The target was the DUF2200 domain-containing protein from Bullifex, or possibly one domain of it.

Target sequence: MDMEKLFNFKLSKIYPLLVAKAQKKNRSEEEVIACIIWLTGYDEEKIKNILLSDITYKDFFVNAPCMNEKRYLVKGSICGIKIEAIEDPIYKDIRILDKLIDDLAKGKSLEKLLP

Starting antibody Fv, with its heavy chain (HC) and light chain (LC) each numbered sequentially: VH: DVQLQESGPSLVKPSQTLSLTCSVTGDTKLVKVLSWIRKFPGNRLEYMGFVNQFDVTFYNPSLKSRISITRDTSKNQYYLDLNSVTTEDTATYYCANKSLDYWGQGTLVTVSA VL: DIVLTQSPATLSVTPGNSVSLSCRASQSVYKQLHWYQQKSHESPRLLIKYAKKLESGIPSRFSGSGSGTDFTLSINSVETEDFGMYFCQQGLSSPFTFGGGTKLEIK

In silico complex, binder last:
Amino acid sequence: MDMEKLFNFKLSKIYPLLVAKAQKKNRSEEEVIACIIWLTGYDEEKIKNILLSDITYKDFFVNAPCMNEKRYLVKGSICGIKIEAIEDPIYKDIRILDKLIDDLAKGKSLEKLLP
Amino acid sequence: DVQLQESGPSLVKPSQTLSLTCSVTGDTKLVKVLSWIRKFPGNRLEYMGFVNQFDVTFYNPSLKSRISITRDTSKNQYYLDLNSVTTEDTATYYCANKSLDYWGQGTLVTVSA
Amino acid sequence: DIVLTQSPATLSVTPGNSVSLSCRASQSVYKQLHWYQQKSHESPRLLIKYAKKLESGIPSRFSGSGSGTDFTLSINSVETEDFGMYFCQQGLSSPFTFGGGTKLEIK
């Protein structure tokens, strides 16, 4: 998927896909929210409120209150893309979230996933 | 193209609240998150905090409960309040977007008895 | 907080010569390091984003390099309008922090 196209998707359309991926493997929406909180610094109430808006995926990250300084410890590939090789910082943050949810769905505990 | 402009008093007495306004004109959609930065005498820069489109704030812990950043989207204005000021708060105050590529001109605020 | 240490504090140069300014971070900031110029009586001006990406409108004599903890801003053939303060800034984590600056002055 083109980076600019991904940036312009509404968060409200992306979020359910992340939750569905986790729930298919018996992980909870609350665990997906925990990954988002860890990555972005939003609290749960604010995430739920923002999901009612038309915010784009890019702007969700632009508006993030406190991106986690350890986020670049997340490594590996997602959707055939090696995270470490991504140059655009917003695109990298998006794919870091994808990797967190993918690892969650593969059974990794939150403790190991979110150092 | 976007323009940011700080305004407010140039002199504030110790223990008072410093209140500044940042007015955003032009292509205001380029400024989605508004930051405040200050430059002390001696050229030290300090990132103070921001407010985003959802009124969520980040404040530098060094400023703790002294700082408040708010906005009025209908006016494209953003506000900085810094309470209980001392002479150590004398600085040039700037507003900028989050990525710090659009800056206002800055306004010097002197805190003096 | 992530501490950025700039060196030298002052750099005297004859126009036409080339210079390099150093910024070192107390921990890895990956490529989240930005460079600003501030001339007398002006606001800071973004020169380089993400260690090496030159901003639109900035002369090509400016370049950046590095990643992790060690970063360099290079000015090839310094011009008289280049004199002023140069600051690095990390954007990895809040609060964002700035280096103490390097003053570039005429020799």
């Amino acid at each position: 998927m083109d980076m600019e196209k991904l940036f312009n998707f509404k968060l409200s359309k992306i979020y359910p896909l992340l939750v569905a991926k986790a729930q298919k493997k018996n992980r909870s929406e609350e665990e997906v929210i925990a990954c988002i909180i860890w990555l972005t610094g939003y609290d749960e109430e604010k995430i739920k409120n923002i999901l009612l808006s038309d915010i784009t995926y890019k702007d969700f990250f632009v508006n993030a209150p406190c991106m986690n300084e350890k986020r670049y410890l997340v490594k590996g590939s997602i959707c055939g893309i090696k995270i470490e090789a991504i140059e655009d910082p917003i695109y990298k943050d998006i794919r870091i979230l994808d990797k967190l949810i993918d690892d969650l769905a593969k059974g990794k505990s939150l403790e190991k996933l979110l150092p | 193209d976007v323009q940011l402009q700080e305004s407010g008093p140039s002199l504030v007495k110790p223990s008072q609240t410093l209140s500044l306004t940042c007015s955003v004109t032009g292509d205001t959609k380029l400024v989605k998150v508004l930051s405040w930065i200050r430059k002390f005498p001696g050229n030290r820069l300090e990132y103070m905090g921001f407010v985003n489109q959802f009124d969520v704030t980040f404040y530098n812990p060094s400023l703790k409960s002294r700082i408040s950043i708010t906005r009025d989207t209908s006016k494209n204005q953003y506000y900085l309040d810094l309470n209980s000021v001392t002479t150590e708060d004398t600085a040039t105050y700037y507003c900028a977007n989050k990525s710090l590529d659009y800056w206002g001109q800055g306004t010097l605020v002197t805190v003096s008895a | 907080d992530i501490v950025l240490t700039q060196s030298p504090a002052t750099l005297s140069v004859t126009p036409g010569n080339s210079v390099s300014l150093s910024c070192r971070a107390s921990q890895s900031v990956y490529k989240q390091l930005h460079w600003y110029q501030q001339k007398s009586h002006e606001s800071p001006r973004l020169l380089i984003k993400y260690a090496k990406k030159l901003e639109s409108g900035i002369p090509s004599r400016f370049s950046g390099s590095g990643s992790g903890t060690d970063f360099t801003l290079s000015i090839n053939s310094v011009e008289t309008e280049d004199f002023g303060m140069y600051f690095c800034q990390q954007g990895l984590s809040s609060p964002f922090t700035f280096g103490g600056g390097t003053k570039l002055e005429i020799k």

All structures and changes in binding described here were computed, not measured.

## Variant 1: HC Asn52 to His

HC Asn52, in CDR-H2, lay against target Asn63 and hydrogen-bonded to its backbone. The swap to His was predicted to impair binding severely, so the starting design remained the reference, the best design so far. No reliable pose emerged; perhaps the larger ring could not reproduce the amide's bonding geometry.

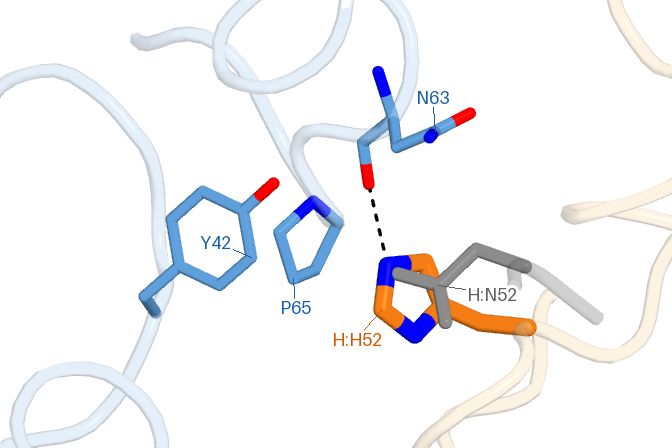
HC Asn52 (gray) to His (orange), with target Tyr42, Asn63 and Pro65 in blue. Each close-up shows one of several predicted models, with close polar atoms joined by dashes; the discussion ignores those that don't recur across predictions.

## Variant 2: HC Asn52 to Tyr

The same partner of target Asn63, HC Asn52, became Tyr. This variant came out far behind the reference in the prediction and could not be placed with confidence. A bulky ring probably fitted poorly so near the target backbone.

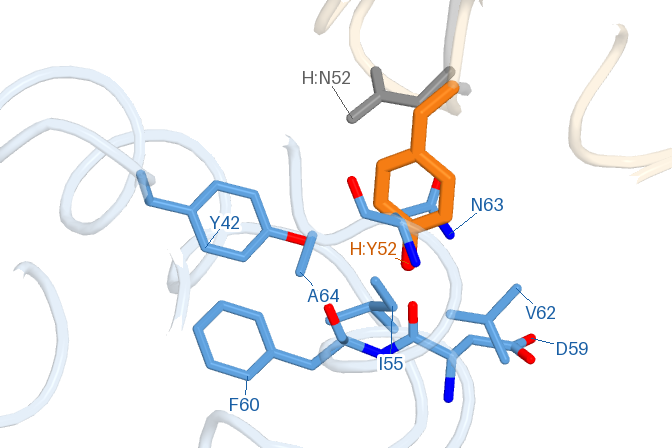
HC Asn52 to Tyr, overlaid on the reference pose near target Val62, Asn63 and Ala64.

## Variant 3: LC Ser94 to Ala

Ala replaced LC Ser94, a CDR-L3 residue that only grazed target Pro65 and Cys66. The swap was expected to hurt binding badly. The new pose was uncertain, and such faint original contacts did not explain the loss.

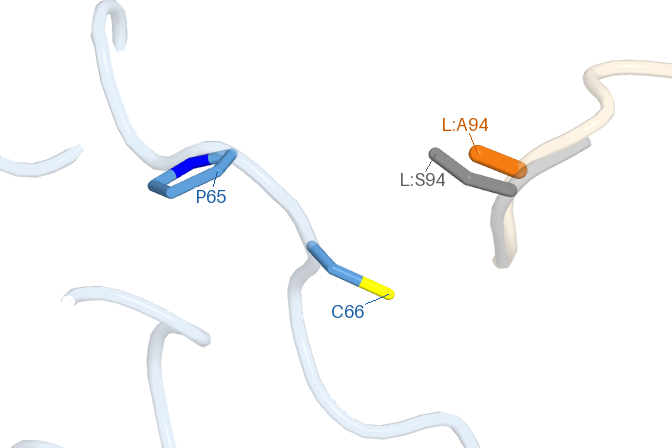
LC Ser94 to Ala, overlaid on the reference pose near target Pro65 and Cys66.

## Variant 4: LC Leu92 to Arg

LC Leu92, in CDR-L3, rested against target Glu69 and Tyr72, and its backbone hydrogen-bonded to target Arg71. With Arg there, the design fell far behind in the prediction and lacked a dependable pose. A positive charge near target Arg71 may have been a poor exchange for nonpolar packing.

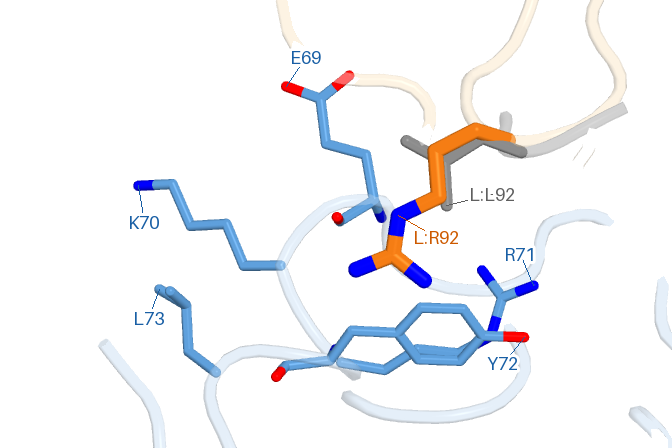
LC Leu92 to Arg, overlaid on the reference pose near target Glu69, Arg71 and Tyr72.

## Variant 5: LC Ser93 to Tyr

Neighboring LC Ser93 touched target Glu69 and hydrogen-bonded to it. Tyr was predicted to impair binding sharply. Its contacts could not be established, but the ring plausibly held its hydroxyl too far out to replace that of Ser.

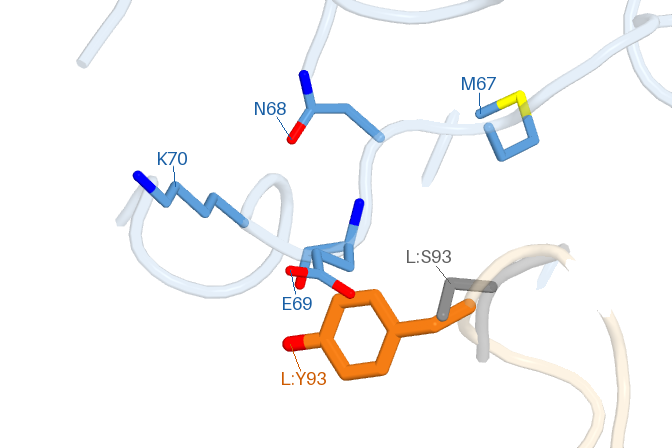
LC Ser93 to Tyr, overlaid on the reference pose near target Asn68, Glu69 and Lys70.

## Variant 6: LC Tyr30 to Phe

LC Tyr30, in CDR-L1, leaned on target Tyr72, and the swap to Phe removed only its hydroxyl. Predicted binding dropped steeply, with no trustworthy pose. The hydroxyl seemed to matter, although the original contact did not show why.

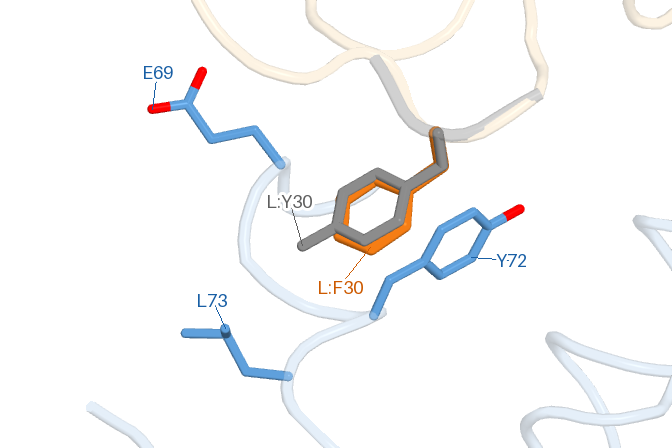
LC Tyr30 to Phe, overlaid on the reference pose near target Glu69, Tyr72 and Leu73.

## Variant 7: Swaps in CDR-H1, L1 and L3

This variant combined HC Lys32 to Asn, LC Tyr30 to Lys and LC Ser94 to Gly. The old residues had, respectively, formed a salt bridge with target Asp59, contacted target Tyr72, and brushed target Pro65 and Cys66.

The combination came out far behind in the prediction, and its pose was unresolved. Losing the salt bridge or the aromatic contact, or loosening CDR-L3 with Gly, could each have contributed.

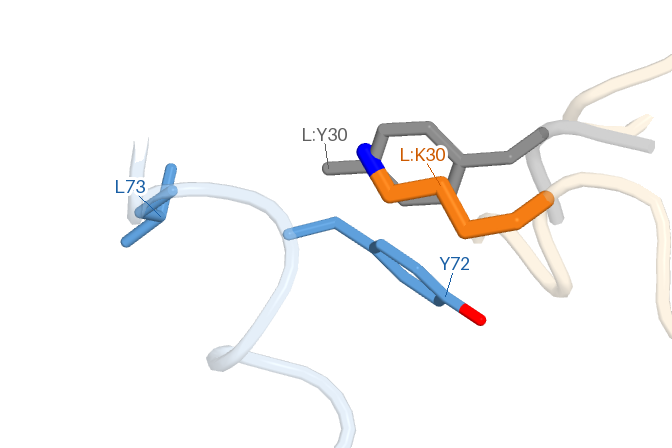
LC Tyr30 to Lys, with target Tyr72 and Leu73.

## Variant 8: LC Tyr50 to Trp

LC Tyr50, in CDR-L2, sat against target Pro89. Swapping it for Trp left predicted binding essentially unchanged, and the reference was kept. Trp met the same proline, suggesting that either aromatic face could cover it.

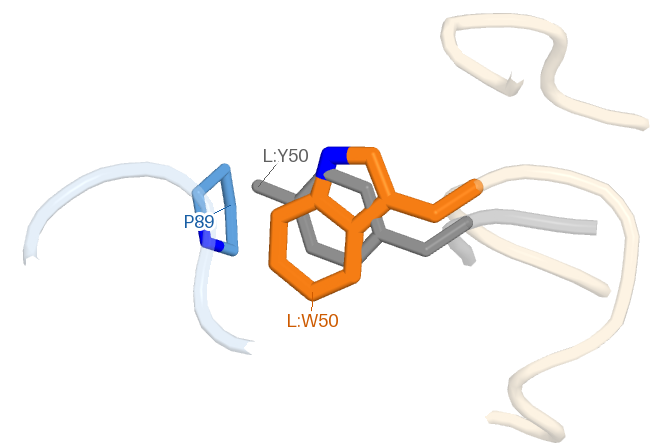
LC Tyr50 to Trp, with target Pro89.

## Variant 9: Swaps in CDR-H2 and L1

HC Phe54 to Leu came together with LC Gln27 to Arg and LC Gln32 to Glu. HC Phe54 had contacted target Ile50, Ser53, Ile55 and Asn63. LC Gln27 had scarcely reached target Glu69, while LC Gln32 had hydrogen-bonded to target Tyr72. Together the swaps were predicted to improve binding greatly, and this variant became the reference.

LC Arg27 formed a salt bridge with target Glu69. LC Glu32 formed another with target Arg71, while hydrogen-bonding to and resting against target Tyr72. HC Leu54 touched target Tyr42, Ile50 and Asn63, with a backbone hydrogen bond to target Lys46.

Elsewhere, HC Lys32 gained contact with target Val62, and HC Val33 lost contact with target Asn63. Hydrogen bonds disappeared between HC Lys98 and the target Ala64 backbone, and between the LC Leu92 backbone and target Arg71. The new charge pairs plausibly outweighed these losses, but this variant alone could not separate the swaps.

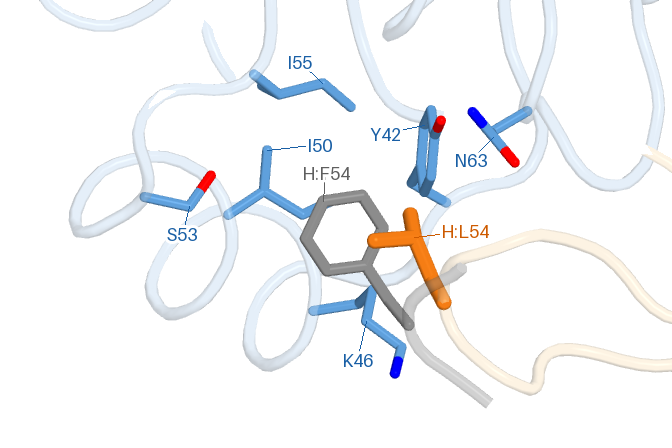
HC Phe54 to Leu, with target Tyr42, Lys46, Ile50, Ile55 and Asn63.

## Variant 10: LC Arg27 to Tyr

Tyr replaced LC Arg27, the salt-bridge partner of target Glu69. This was expected to hurt binding and was not kept. Tyr made no lasting target contact, and although LC Ser93 now rested against target Glu69, that apparently did not compensate for the missing charge pair.

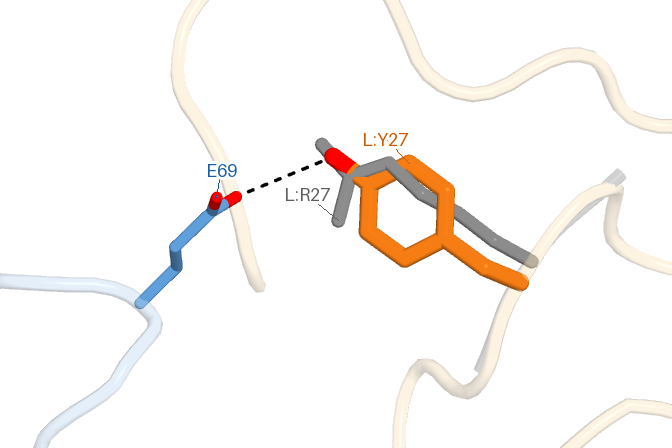
LC Arg27 to Tyr, with target Glu69.

## Variant 11: LC Tyr50 to Glu

LC Tyr50, which covered target Pro89, became Glu. The prediction put this variant far behind, without a credible pose. Since Trp had been tolerated, the proline likely suited a broad ring better than a carboxylate, which nearby target Glu87 might also have repelled.

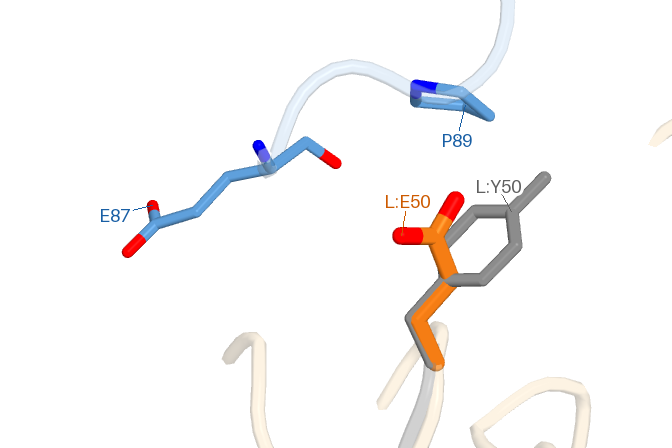
LC Tyr50 to Glu, overlaid on the reference pose near target Glu87 and Pro89.

## Variant 12: Asp, His and Gln together

The swaps were HC Asn52 to Asp, HC Leu54 to His and LC Arg27 to Gln. They altered, respectively, the partner of the target Asn63 backbone, the side chain against target Tyr42, Ile50 and Asn63, and the partner of target Glu69.

Modelled binding was much poorer, and no clear pose emerged. A charge beside the backbone, a polar ring on a nonpolar patch and a lost salt bridge were all possible causes.

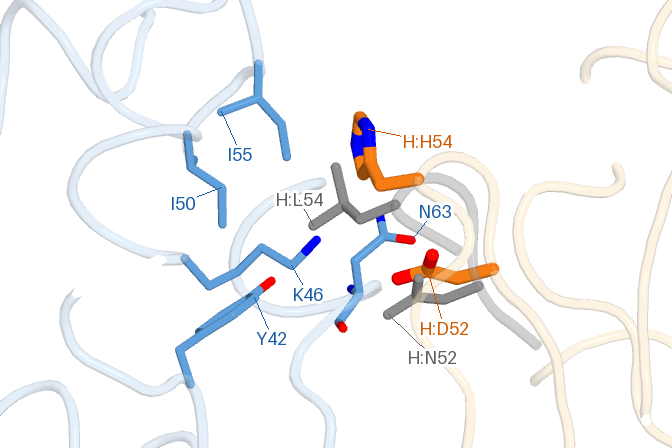
HC Leu54 to His and HC Asn52 to Asp, overlaid on the reference pose near target Tyr42, Ile50 and Asn63.

## Variant 13: Leu and Met swaps

HC Asn52 to Leu was joined by HC Leu54 to Met and LC Tyr30 to Leu. The old HC pair had engaged target Tyr42, Lys46, Ile50 and Asn63, and LC Tyr30 had met target Tyr72.

The set was expected to hurt binding greatly. Its contacts were uncertain, but the result echoed earlier losses at HC 52 and LC 30, so little could be inferred about Met.

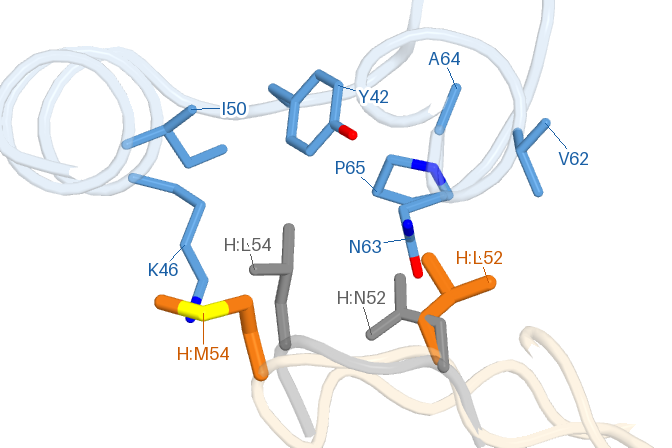
HC Leu54 to Met and HC Asn52 to Leu, overlaid on the reference pose near target Tyr42, Ile50 and Asn63.

## Variant 14: LC Ser93 to Phe

LC Ser93, still hydrogen-bonded to target Glu69, became Phe. A large loss of binding was predicted, with no settled pose. Both Phe and Tyr had now fared badly, suggesting a need for a small hydrogen-bond donor.

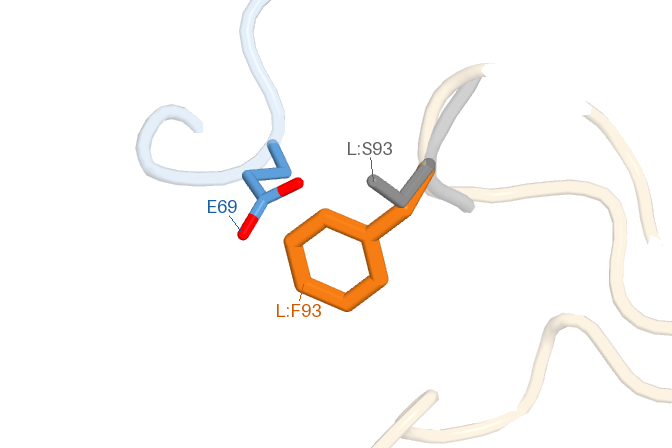
LC Ser93 to Phe, overlaid on the reference pose near target Glu69.

## Variant 15: HC Leu54 to Phe

HC Leu54, lying against target Tyr42, Ile50 and Asn63, reverted to Phe. The variant came out ahead in the prediction and became the reference.

Phe exchanged target Tyr42 for Ile55 and kept the other contacts, including the backbone hydrogen bond to target Lys46. HC Val33 regained target Asn63, and HC Lys98 again bonded to the target Ala64 backbone. The ring seemed to fill this patch better, implying that the gain in variant 9 came from one or both LC swaps.

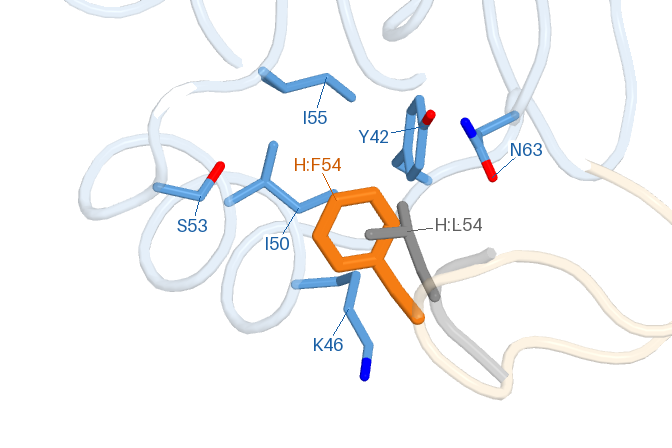
HC Leu54 to Phe, with target Tyr42, Lys46, Ile50, Ile55 and Asn63.

## Variant 16: HC Asn52 to Met

Met took the place of HC Asn52, which bonded to the target Asn63 backbone. The swap was predicted to impair binding heavily and gave no reliable placement. Flexibility apparently could not substitute for a hydrogen-bonding amide.

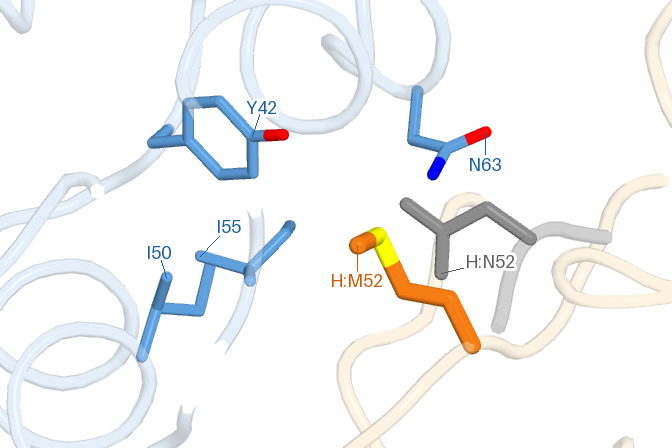
HC Asn52 to Met, with target Tyr42, Ile50, Ile55 and Asn63.

## Variant 17: HC Asn52 to Gln

HC Asn52 to Gln retained the amide that had engaged target Asn63 but lengthened the side chain by one carbon. This variant trailed the reference by a wide margin in the prediction. Its pose was doubtful, but the result suggested that reach mattered as well as chemistry.

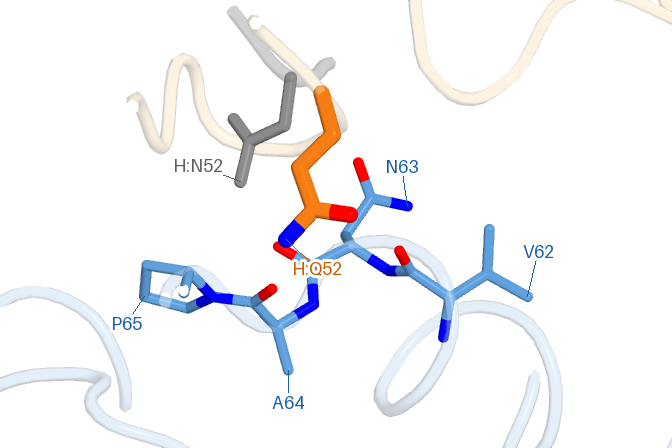
HC Asn52 to Gln, overlaid on the reference pose near target Val62, Asn63 and Ala64.

## Variant 18: HC Val56 to Ile

HC Val56, in CDR-H2, contacted target Lys46 and Pro65. The swap to Ile was expected to help binding and was carried forward. Ile kept both contacts and also reached target Tyr42, so its extra carbon probably extended the nonpolar packing.

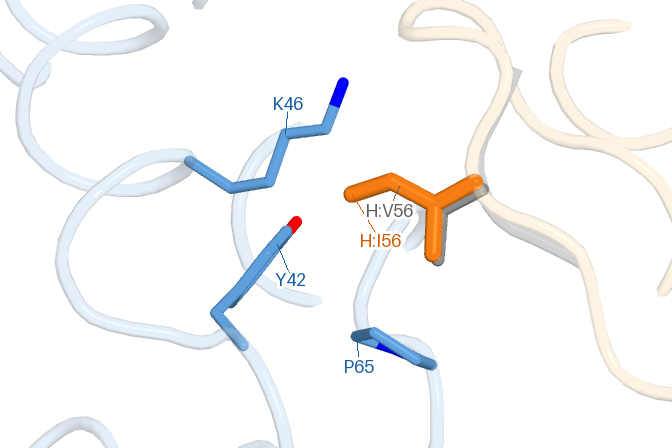
HC Val56 to Ile, with target Tyr42, Lys46 and Pro65.

## What the predictions favored

Variant 18 was the best overall and was predicted to bind far better than the starting design. It carried HC Val56 to Ile, LC Gln27 to Arg and LC Gln32 to Glu, and its interface was modelled with confidence.

Final design: VH: DVQLQESGPSLVKPSQTLSLTCSVTGDTKLVKVLSWIRKFPGNRLEYMGFVNQFDITFYNPSLKSRISITRDTSKNQYYLDLNSVTTEDTATYYCANKSLDYWGQGTLVTVSA VL: DIVLTQSPATLSVTPGNSVSLSCRASRSVYKELHWYQQKSHESPRLLIKYAKKLESGIPSRFSGSGSGTDFTLSINSVETEDFGMYFCQQGLSSPFTFGGGTKLEIK

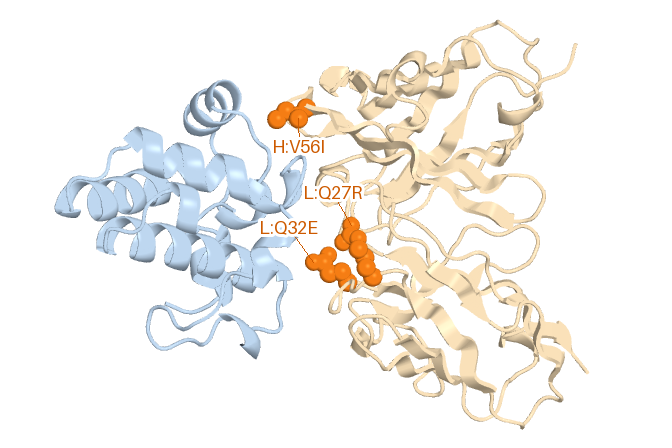
The final complex, with the target pale blue, the binder pale orange and side chains that differ from the start as orange spheres.

On the HC, the predictions favored the short amide of Asn52 at the target Asn63 backbone, beside two hydrophobic residues: Phe54 against target Ile50 and Ile55, and Ile56 against target Tyr42, Lys46 and Pro65. HC Lys32, Val33, Phe50, Gln53 and Lys98 engaged the target stretch from Asp59 to Pro65, although none was varied alone.

On the LC, they favored complementary charges, with Arg27 facing target Glu69 and Glu32 facing target Arg71, though the contribution of Glu32 was never isolated. They also favored Tyr30 and Leu92 against target Tyr72, an aromatic ring at position 50 over target Pro89, and small, polar Ser at positions 93 and 94.

The swaps to avoid, according to the predictions, were every replacement tried at HC Asn52, large rings at LC 93, Tyr at LC 27, Glu at LC 50, Arg at LC 92, and removal of the hydroxyl from LC Tyr30 or Ser94.